The starting design is a 64-residue minibinder made of two helices joined by a loop. Its first helix lies across the β-sheet of the target, ubiquitin-conjugating enzyme E2 2, while its loop and second helix meet a neighbouring target loop and helix.

Target sequence: MSTPARRRLMRDFKRMQQDAPSGVSASPLPDNVMSWNAVIIGPADTPFEDGTFRLVLQFDEQYPNKPPTVKFTSEMFHPNVYASGELCLDILQNRWSPTYDVASILTSVQSLLNDPNISSPANVEAANLYKDHRSQYVKRVKQTVETSWNEDELEEDEE

Starting design: HRRIRRLRAEIRLAKVLIRMYEAQLSRPSGDPELFELIREEYRRLKKQLEEDLREYEELEEREQ

The two are predicted to dock like this:
């Protein structure tokens, strides 16, 4: 009962266990290898520092030929994140490669936090503050960092 | 200071993951291979968190 997508996702999980990029982690649900929870710690010396930002990744049987969907479940204020939590990142769209895995996806998302693409923003308010009012941008991002800490205590799924 | 910050980040990550795993592992699973892999990771993280918390407390005491 092992599909190519399942085999690849099991390898991806093993890599996360053995060789995870710094500040990120991800794991499939125990009953569904196609659905993953992930966490990204905001990098030091950035407005996101120490935030615990949660994501869900949803795969299907076309993985790794098709990227997963990736969505923040934590509150975010970032030029490339929609209010819904959906992420606008080129490797999840037209620049996807089957050679990318969960680790490289999370590394790219973490890099995007510190290096937003303001040319075609998902969040115009965030992009404008980043470009023209950087101190206000930082203040708004730090509010989401604090919110993420409260979400840690409230992130318990009802069982 | 860098060591304290890094350790704080690792502790926070471990706590979040442990909570996620506890919720997940309390449910029935039709995928025993995956369930066992996650349970092994959960045990590893709990041990790592205990070690990190001891180190963090020592560092905080020295800075008081």
């Amino acid at each position: 009962m092992s599909t190519p997508a399942r085999r690849r996702l099991m390898r991806d999980f093993k890599r996360m266990q053995q060789d995870a990029p710094s500040g990120v982690s991800a794991s499939p649900l125990p009953d569904n290898v196609m659905s993953w929870n992930a966490v990204i710690i905001g990098p030091a010396d950035t407005p996101f520092e120490d935030g615990t930002f949660r994501l869900v990744l949803q795969f299907d049987e076309q993985y790794p030929n098709k990227p997963p969907t990736v969505k923040f479940t934590s509150e975010m204020f970032h030029p490339n994140v929609y209010a819904s939590g959906e992420l606008c990142l080129d490797i999840l769209q037209n620049r996807w490669s089957p050679t990318y895995d969960v680790a490289s996806i999370l590394t790219s998302v973490q890099s995007l936090l510190n290096d937003p693409n303001i040319s075609s923003p998902a969040n115009v308010e965030a992009a404008n503050l980043y470009k023209d009012h950087r101190s206000q941008y930082v203040k708004r991002v730090k509010q989401t960092v604090e919110t993420s800490w409260n979400e840690d205590e409230l992130e318990e799924d009802e069982e | 200071h860098r060591r304290i910050r890094r350790l704080r980040a690792e502790i926070r990550l471990a706590k979040v993951l442990i909570r996620m795993y506890e919720a997940q592992l309390s449910r029935p699973s039709g995928d025993p291979e995956l369930f066992e892999l996650i349970r092994e990771e959960y045990r590893r993280l709990k041990k790592q968190l205990e070690e990190d918390l001891r180190e963090y407390e020592e560092l905080e005491e020295r800075e008081q």

In the first helix, binder Leu13 and Val16 cover target Val39, and binder Arg12 rests against target Thr52 and Trp149. In the second, binder Leu34, Leu37 and Ile38 share a greasy patch around target Met10, Phe13, Pro28 and Pro30.

All structures and binding changes here come from computer prediction, not from laboratory measurement. Each step mutates the running best, and only an improvement is carried forward.

## Step 1: Pro28

Problem: Does the binder's loop benefit from the flexibility of p.Pro28Gly?

Solution: The mutation is predicted to be harmful. Proline has no steady partner, and glycine only grazes target Pro30. Binder Asp31 and Glu33 lose their salt bridges to target Arg6, perhaps because a looser loop positions them less well.

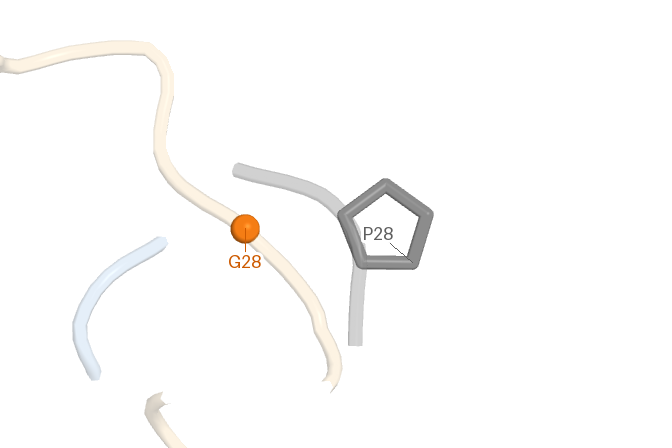
The site of p.Pro28Gly, with the old side chain gray and the new orange; target residues, blue in close-ups, are too distant to appear. Only one of the repeated predictions is pictured each time, with dashes for its possible hydrogen bonds; only those that persist from model to model count as bonds in the text.

## Step 2: Leu13

Problem: What does a larger, aromatic side chain do in p.Leu13Phe?

Solution: The modelled interaction gets stronger, and this design becomes the running best. Phenylalanine keeps leucine's contacts with target Val39 and Ile41 and also reaches Gly23 and Val24, suggesting that the ring covers this nonpolar patch more fully. The binder shifts, giving up its salt bridges to target Arg6, while its Gln24 gains hydrogen bonds to target Ser27 and the Pro28 backbone.

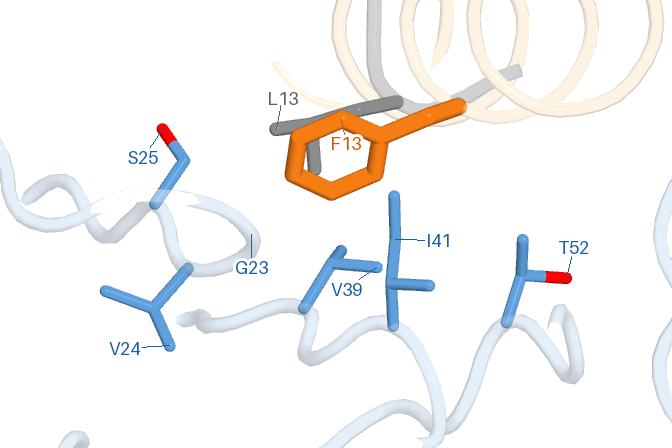
Binder p.Leu13Phe beside target Gly23, Val24, Val39 and Ile41.

## Step 3: Gln24

Problem: Can another polar residue stand in for glutamine, as in p.Gln24His?

Solution: Histidine is inferior by the score. Glutamine hydrogen-bonds to target Ser27, Asn37 and the Pro28 backbone, whereas histidine merely leans on target Pro30. The stiff ring probably cannot match the amide's bonding geometry.

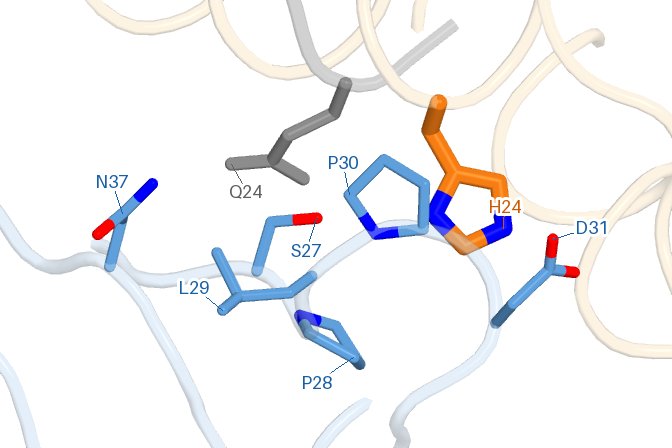
Binder p.Gln24His with target Ser27, Pro28, Pro30 and Asn37.

## Step 4: Tyr21

Problem: How does trading a ring for a small amide fare in p.Tyr21Asn?

Solution: It is expected to hurt. Tyrosine lies against target Ser27, and asparagine hydrogen-bonds to it instead. Binder Gln24, however, loses its bonds to target Pro28 and Asn37, a cost the new bond apparently fails to repay.

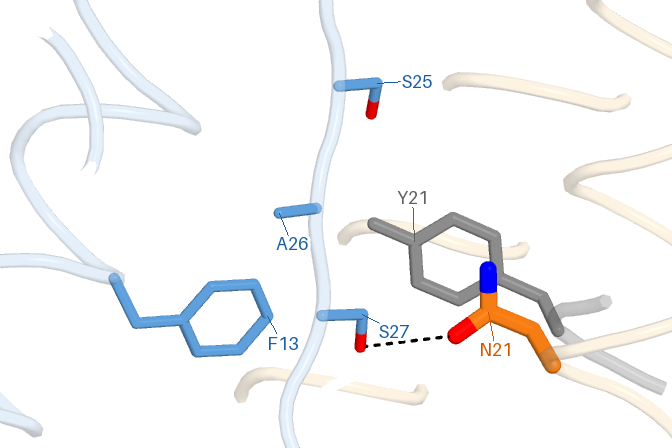
Binder p.Tyr21Asn near target Ser25, Ala26 and Ser27.

## Step 5: Ser29

Problem: What follows when p.Ser29Leu puts a greasy residue in the loop?

Solution: The change is predicted to be harmless, but it brings no gain and is not kept. Serine's hydrogen bond to the backbone of target Pro30 disappears, and leucine finds no lasting contact. The backbone of binder Asp31 bonds to Pro30 instead, which may compensate.

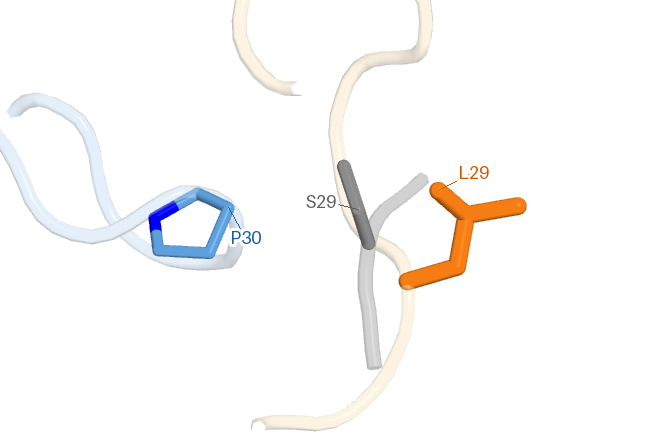
Binder p.Ser29Leu next to target Pro30.

## Step 6: Arg12

Problem: How does a long but uncharged side chain perform in p.Arg12Met?

Solution: The modelled interaction gets much weaker. Arginine touches target Thr52 and Trp149, while methionine retains only Trp149. That small difference hardly explains so large a drop. The positive charge may matter, since target Asp50 and Asp152 lie nearby.

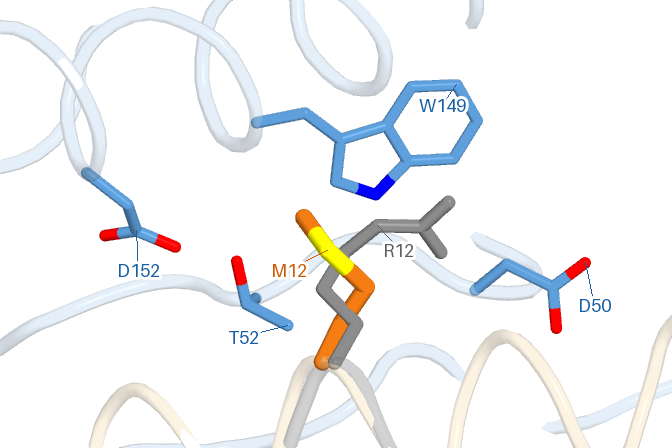
Binder p.Arg12Met among target Asp50, Thr52, Trp149 and Asp152.

## Step 7: Gln24

Problem: Does a short hydroxyl side chain suit this position, as in p.Gln24Ser?

Solution: Serine is predicted to be harmful. Like histidine, it touches target Pro30 and makes none of glutamine's hydrogen bonds. Polarity alone seems insufficient without the amide's reach and its paired donor and acceptor.

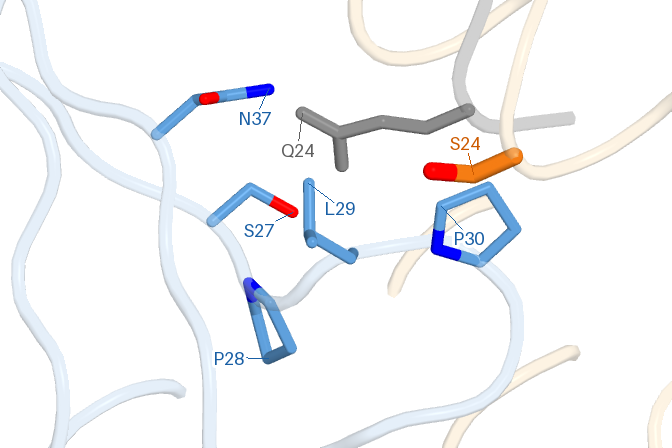
Binder p.Gln24Ser with target Ser27, Pro28, Pro30 and Asn37.

## Step 8: Phe13

Problem: What happens when p.Phe13Pro places proline in the first helix?

Solution: The result is inferior by the score. Proline still meets target Val39 and Ile41 but no longer reaches Gly23 or Val24, and binder Leu17 loses Val39. Reduced coverage is a likely cause, and proline may also strain the helix because it lacks a backbone amide hydrogen.

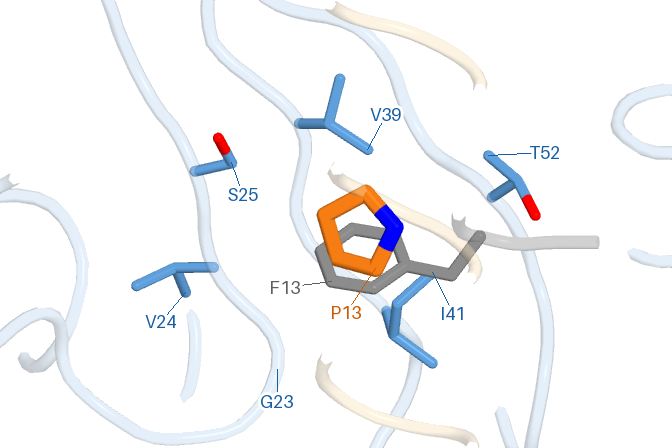
Binder p.Phe13Pro facing target Gly23, Val24, Val39 and Ile41.

## Step 9: Ile38

Problem: How does the second helix respond to a negative charge from p.Ile38Asp?

Solution: The modelled interaction weakens. Isoleucine nestles against target Phe13 and Pro30, but aspartate holds neither, and the binder moves. A carboxylate prefers water, so it is presumably a poor match for these nonpolar rings.

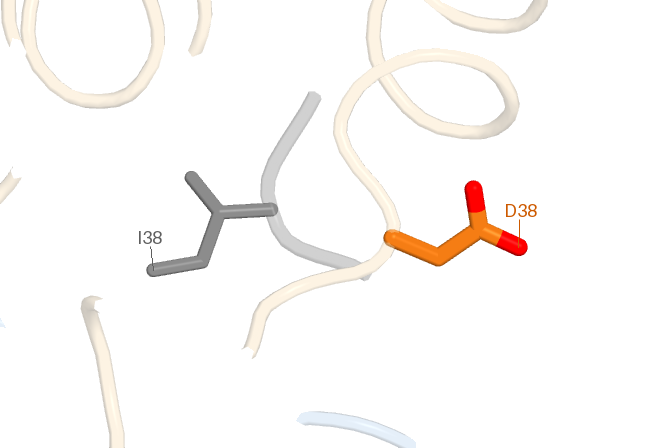
The site of p.Ile38Asp, with the old binder overlaid on the new pose and no target residue near enough to draw.

## Step 10: Arg19

Problem: What comes of exchanging charge for an aromatic ring in p.Arg19Tyr?

Solution: The exchange is expected to hurt. Arginine forms a salt bridge with target Glu156 and a hydrogen bond to the Asp152 backbone. Tyrosine makes no stable contact, and the binder shifts, its Phe13 leaving target Gly23 and Val24. The target's acidic tail seems to favor a positive partner.

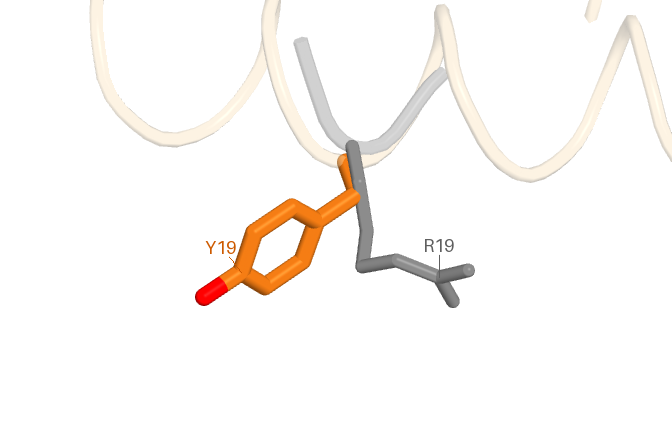
The site of p.Arg19Tyr, with the old binder superimposed on the new pose and no target residue in range.

## Step 11: Ile38

Problem: What does extra nonpolar bulk do in p.Ile38Phe?

Solution: By the score it is a tie, so isoleucine stays. Phenylalanine keeps target Phe13 and Pro30 and adds Pro28, but binder Arg19 and Gln24 lose hydrogen bonds to the target's backbone. Together with the aspartate result, this suggests that greasiness matters more here than exact shape.

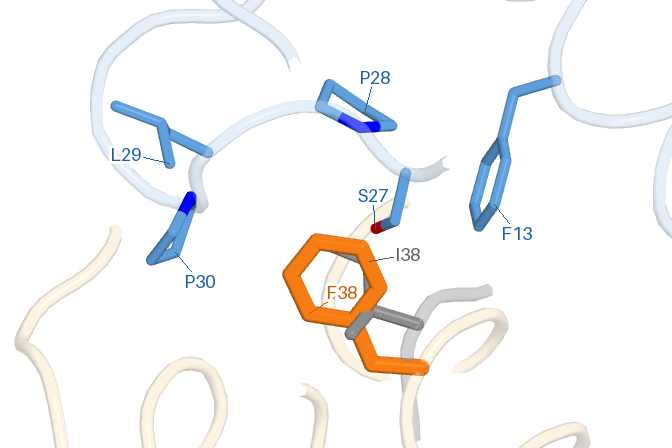
Binder p.Ile38Phe beside target Phe13, Pro28 and Pro30.

## Step 12: Glu41

Problem: What is the effect of reversing a charge with p.Glu41Arg?

Solution: The reversal is predicted to be harmful. Arginine lies against target Gln17, which glutamate only brushes, yet binder Gln24 loses its hydrogen bond to target Asn37. The local contacts do not explain the decline, though that distant loss may contribute.

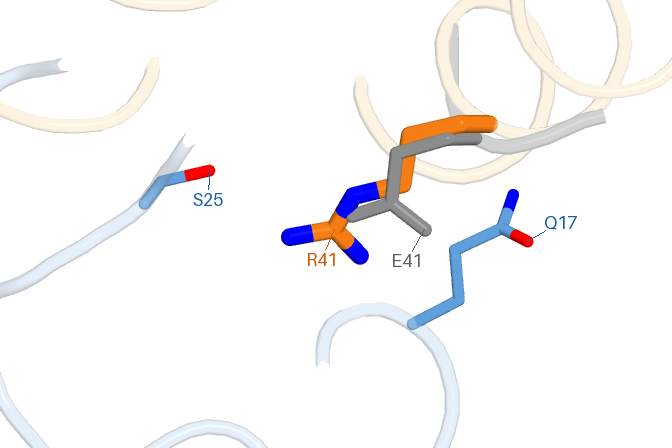
Binder p.Glu41Arg near target Gln17 and Ser25.

## Step 13: Arg27

Problem: How does the loop fare with the broad ring of p.Arg27Trp?

Solution: This design is far inferior by the score. Arginine rests on target Pro30 and forms a salt bridge with target Asp31, while tryptophan engages neither. Binder Ser29 also lets go of Pro30, so the charge pair plausibly anchors the loop.

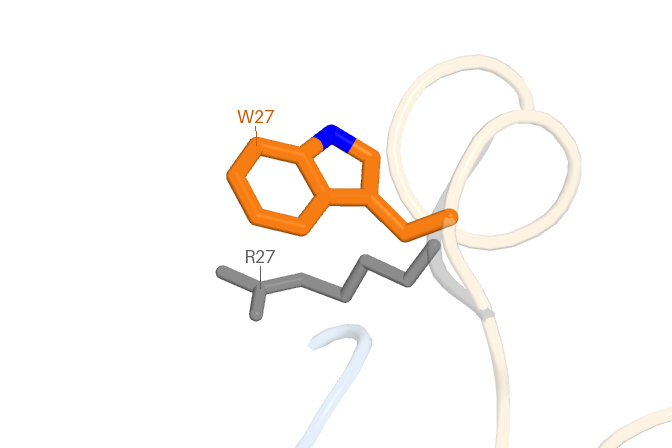
The site of p.Arg27Trp, with the old binder laid over the new pose and no target residue close enough to show.

## Step 14: Arg12

Problem: Can an aromatic residue take arginine's place through p.Arg12Tyr?

Solution: Tyrosine is expected to hurt badly. It touches target Thr52 and Trp149 just as arginine does, although contacts elsewhere slip, including binder Val16 with Thr52. Both methionine and tyrosine remove the positive charge, supporting the inference that this acidic neighbourhood favors it.

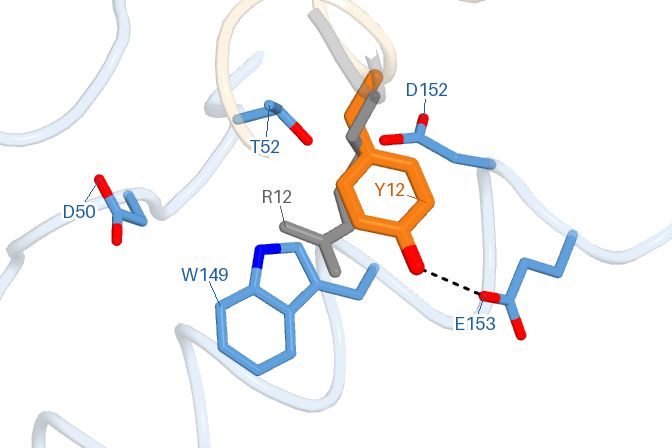
Binder p.Arg12Tyr among target Asp50, Thr52, Trp149, Asp152 and Glu153.

## Step 15: Met20

Problem: What changes when p.Met20Phe replaces a flexible chain with a rigid ring?

Solution: The modelled interaction gets weaker. Either residue contacts target Asn37, but with phenylalanine, binder Val16 loses target Val39 and Thr52. The ring may disturb how the helix sits, outweighing the return of salt bridges to target Arg6.

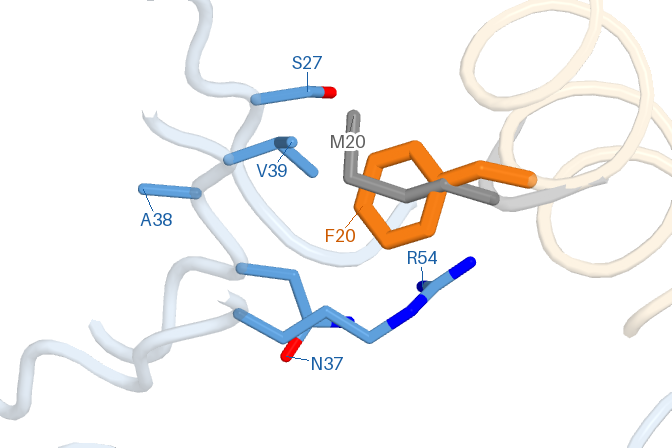
Binder p.Met20Phe with target Asn37, Ala38 and Val39.

## Step 16: Leu37

Problem: Does moving a side chain's branch point matter in p.Leu37Ile?

Solution: The swap is predicted to be harmful. Leucine contacts target Phe13 and Lys14, and its backbone hydrogen-bonds to target Gln17. Isoleucine keeps only Phe13, and binder Glu33 loses its salt bridge to Lys14. Branching nearer the backbone probably fits this surface less well.

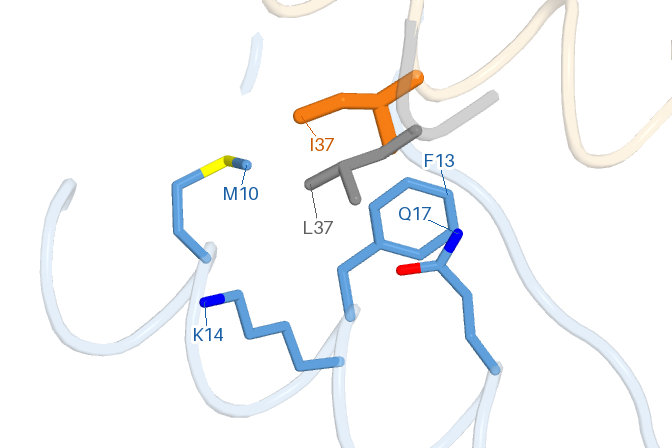
Binder p.Leu37Ile facing target Met10, Phe13, Lys14 and Gln17.

## Step 17: Pro28

Problem: How does p.Pro28Gly behave now that the binder carries Phe13?

Solution: This time it is predicted to be harmless, though without a gain, so proline stays. Faint contacts with target Pro30 and Asp31 vanish, and binder Asp31 replaces binder Ser29 in bonding to the Pro30 backbone. The salt bridges lost in step 1 are already absent, which may explain the different outcome.

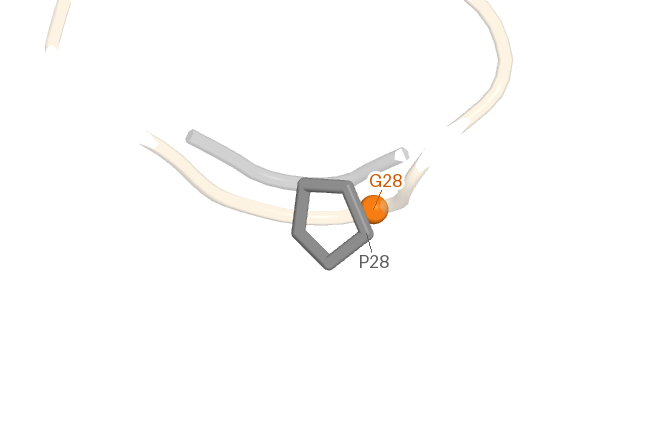
The site of p.Pro28Gly, with no target residue near enough to appear.

## Step 18: Leu45

Problem: What does p.Leu45His do at a position with no regular target contact?

Solution: It is predicted to be helpful and joins the running best. Histidine only skims target Ser25, but binder Tyr21 gains a hydrogen bond to that serine, and binder Arg19 gains a salt bridge to target Asp157. Binder Ser29 releases target Pro30. The benefit may therefore be indirect.

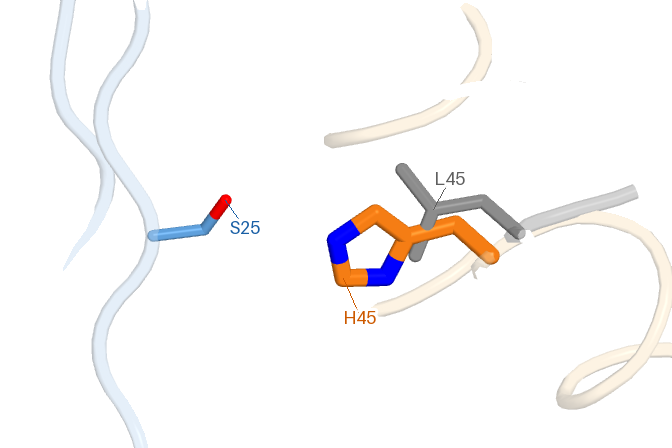
Binder p.Leu45His near target Ser25.

## Step 19: Val16

Problem: What results from shrinking an interface residue with p.Val16Ala?

Solution: Alanine is superior by the score and is carried forward. Valine touches target Val39, Thr52 and Asp152, and alanine keeps only Thr52. Binder Arg19 loses its new salt bridge, but binder Met20 reaches target Ala38, binder Phe35 meets target Pro30, and binder Glu41 hydrogen-bonds to target Gln17. A small, helix-favoring residue may let both helices settle better.

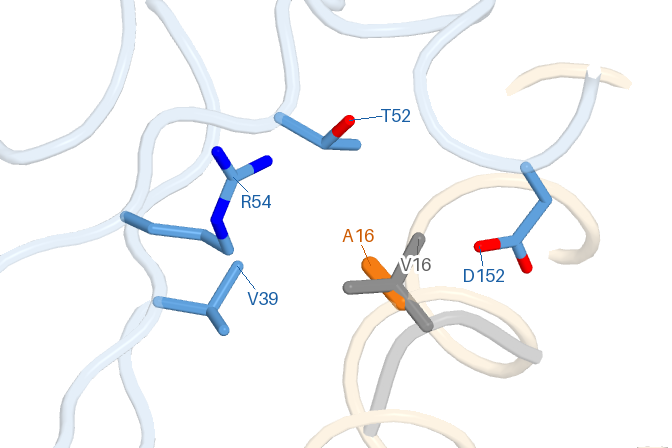
Binder p.Val16Ala beside target Val39, Thr52 and Asp152.

## The resulting design

The overall best combines p.Leu13Phe, p.Leu45His and p.Val16Ala. It is far superior to the start by the score, and its interface is predicted with confidence.

Final sequence: HRRIRRLRAEIRFAKALIRMYEAQLSRPSGDPELFELIREEYRRHKKQLEEDLREYEELEEREQ

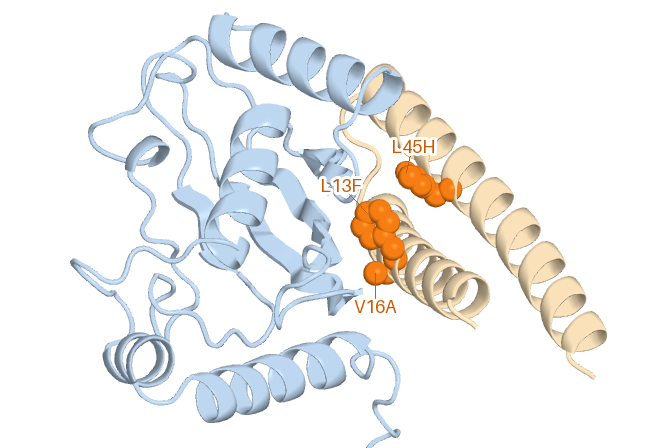
The whole final complex, with the target pale blue, the binder pale orange and the side chains that differ from the start as orange spheres.

## What this target wants

Along the binder's first helix, the predictions favor phenylalanine at 13 to cover target Gly23, Val24, Val39 and Ile41, with small alanine at 16, flexible methionine at 20 and tyrosine at 21. Glutamine at 24 supplies hydrogen bonds to target Ser27, Pro28 and Asn37. Arginine is preferred at binder positions 12, 19 and 27, all near acidic target residues.

On the second helix, the predictions favor nonpolar side chains against target Phe13 and Pro30: leucine at 37 and isoleucine or phenylalanine at 38, alongside binder Leu34, which is never varied. Histidine is preferred to leucine at the peripheral position 45.

The changes expected to hurt are replacing those arginines with neutral residues, putting aspartate at 38 or proline at 13, and exchanging Gln24 for histidine or serine. Predicted binding also falls with phenylalanine at 20, asparagine at 21, isoleucine at 37 or arginine at 41, even though each still touches the target.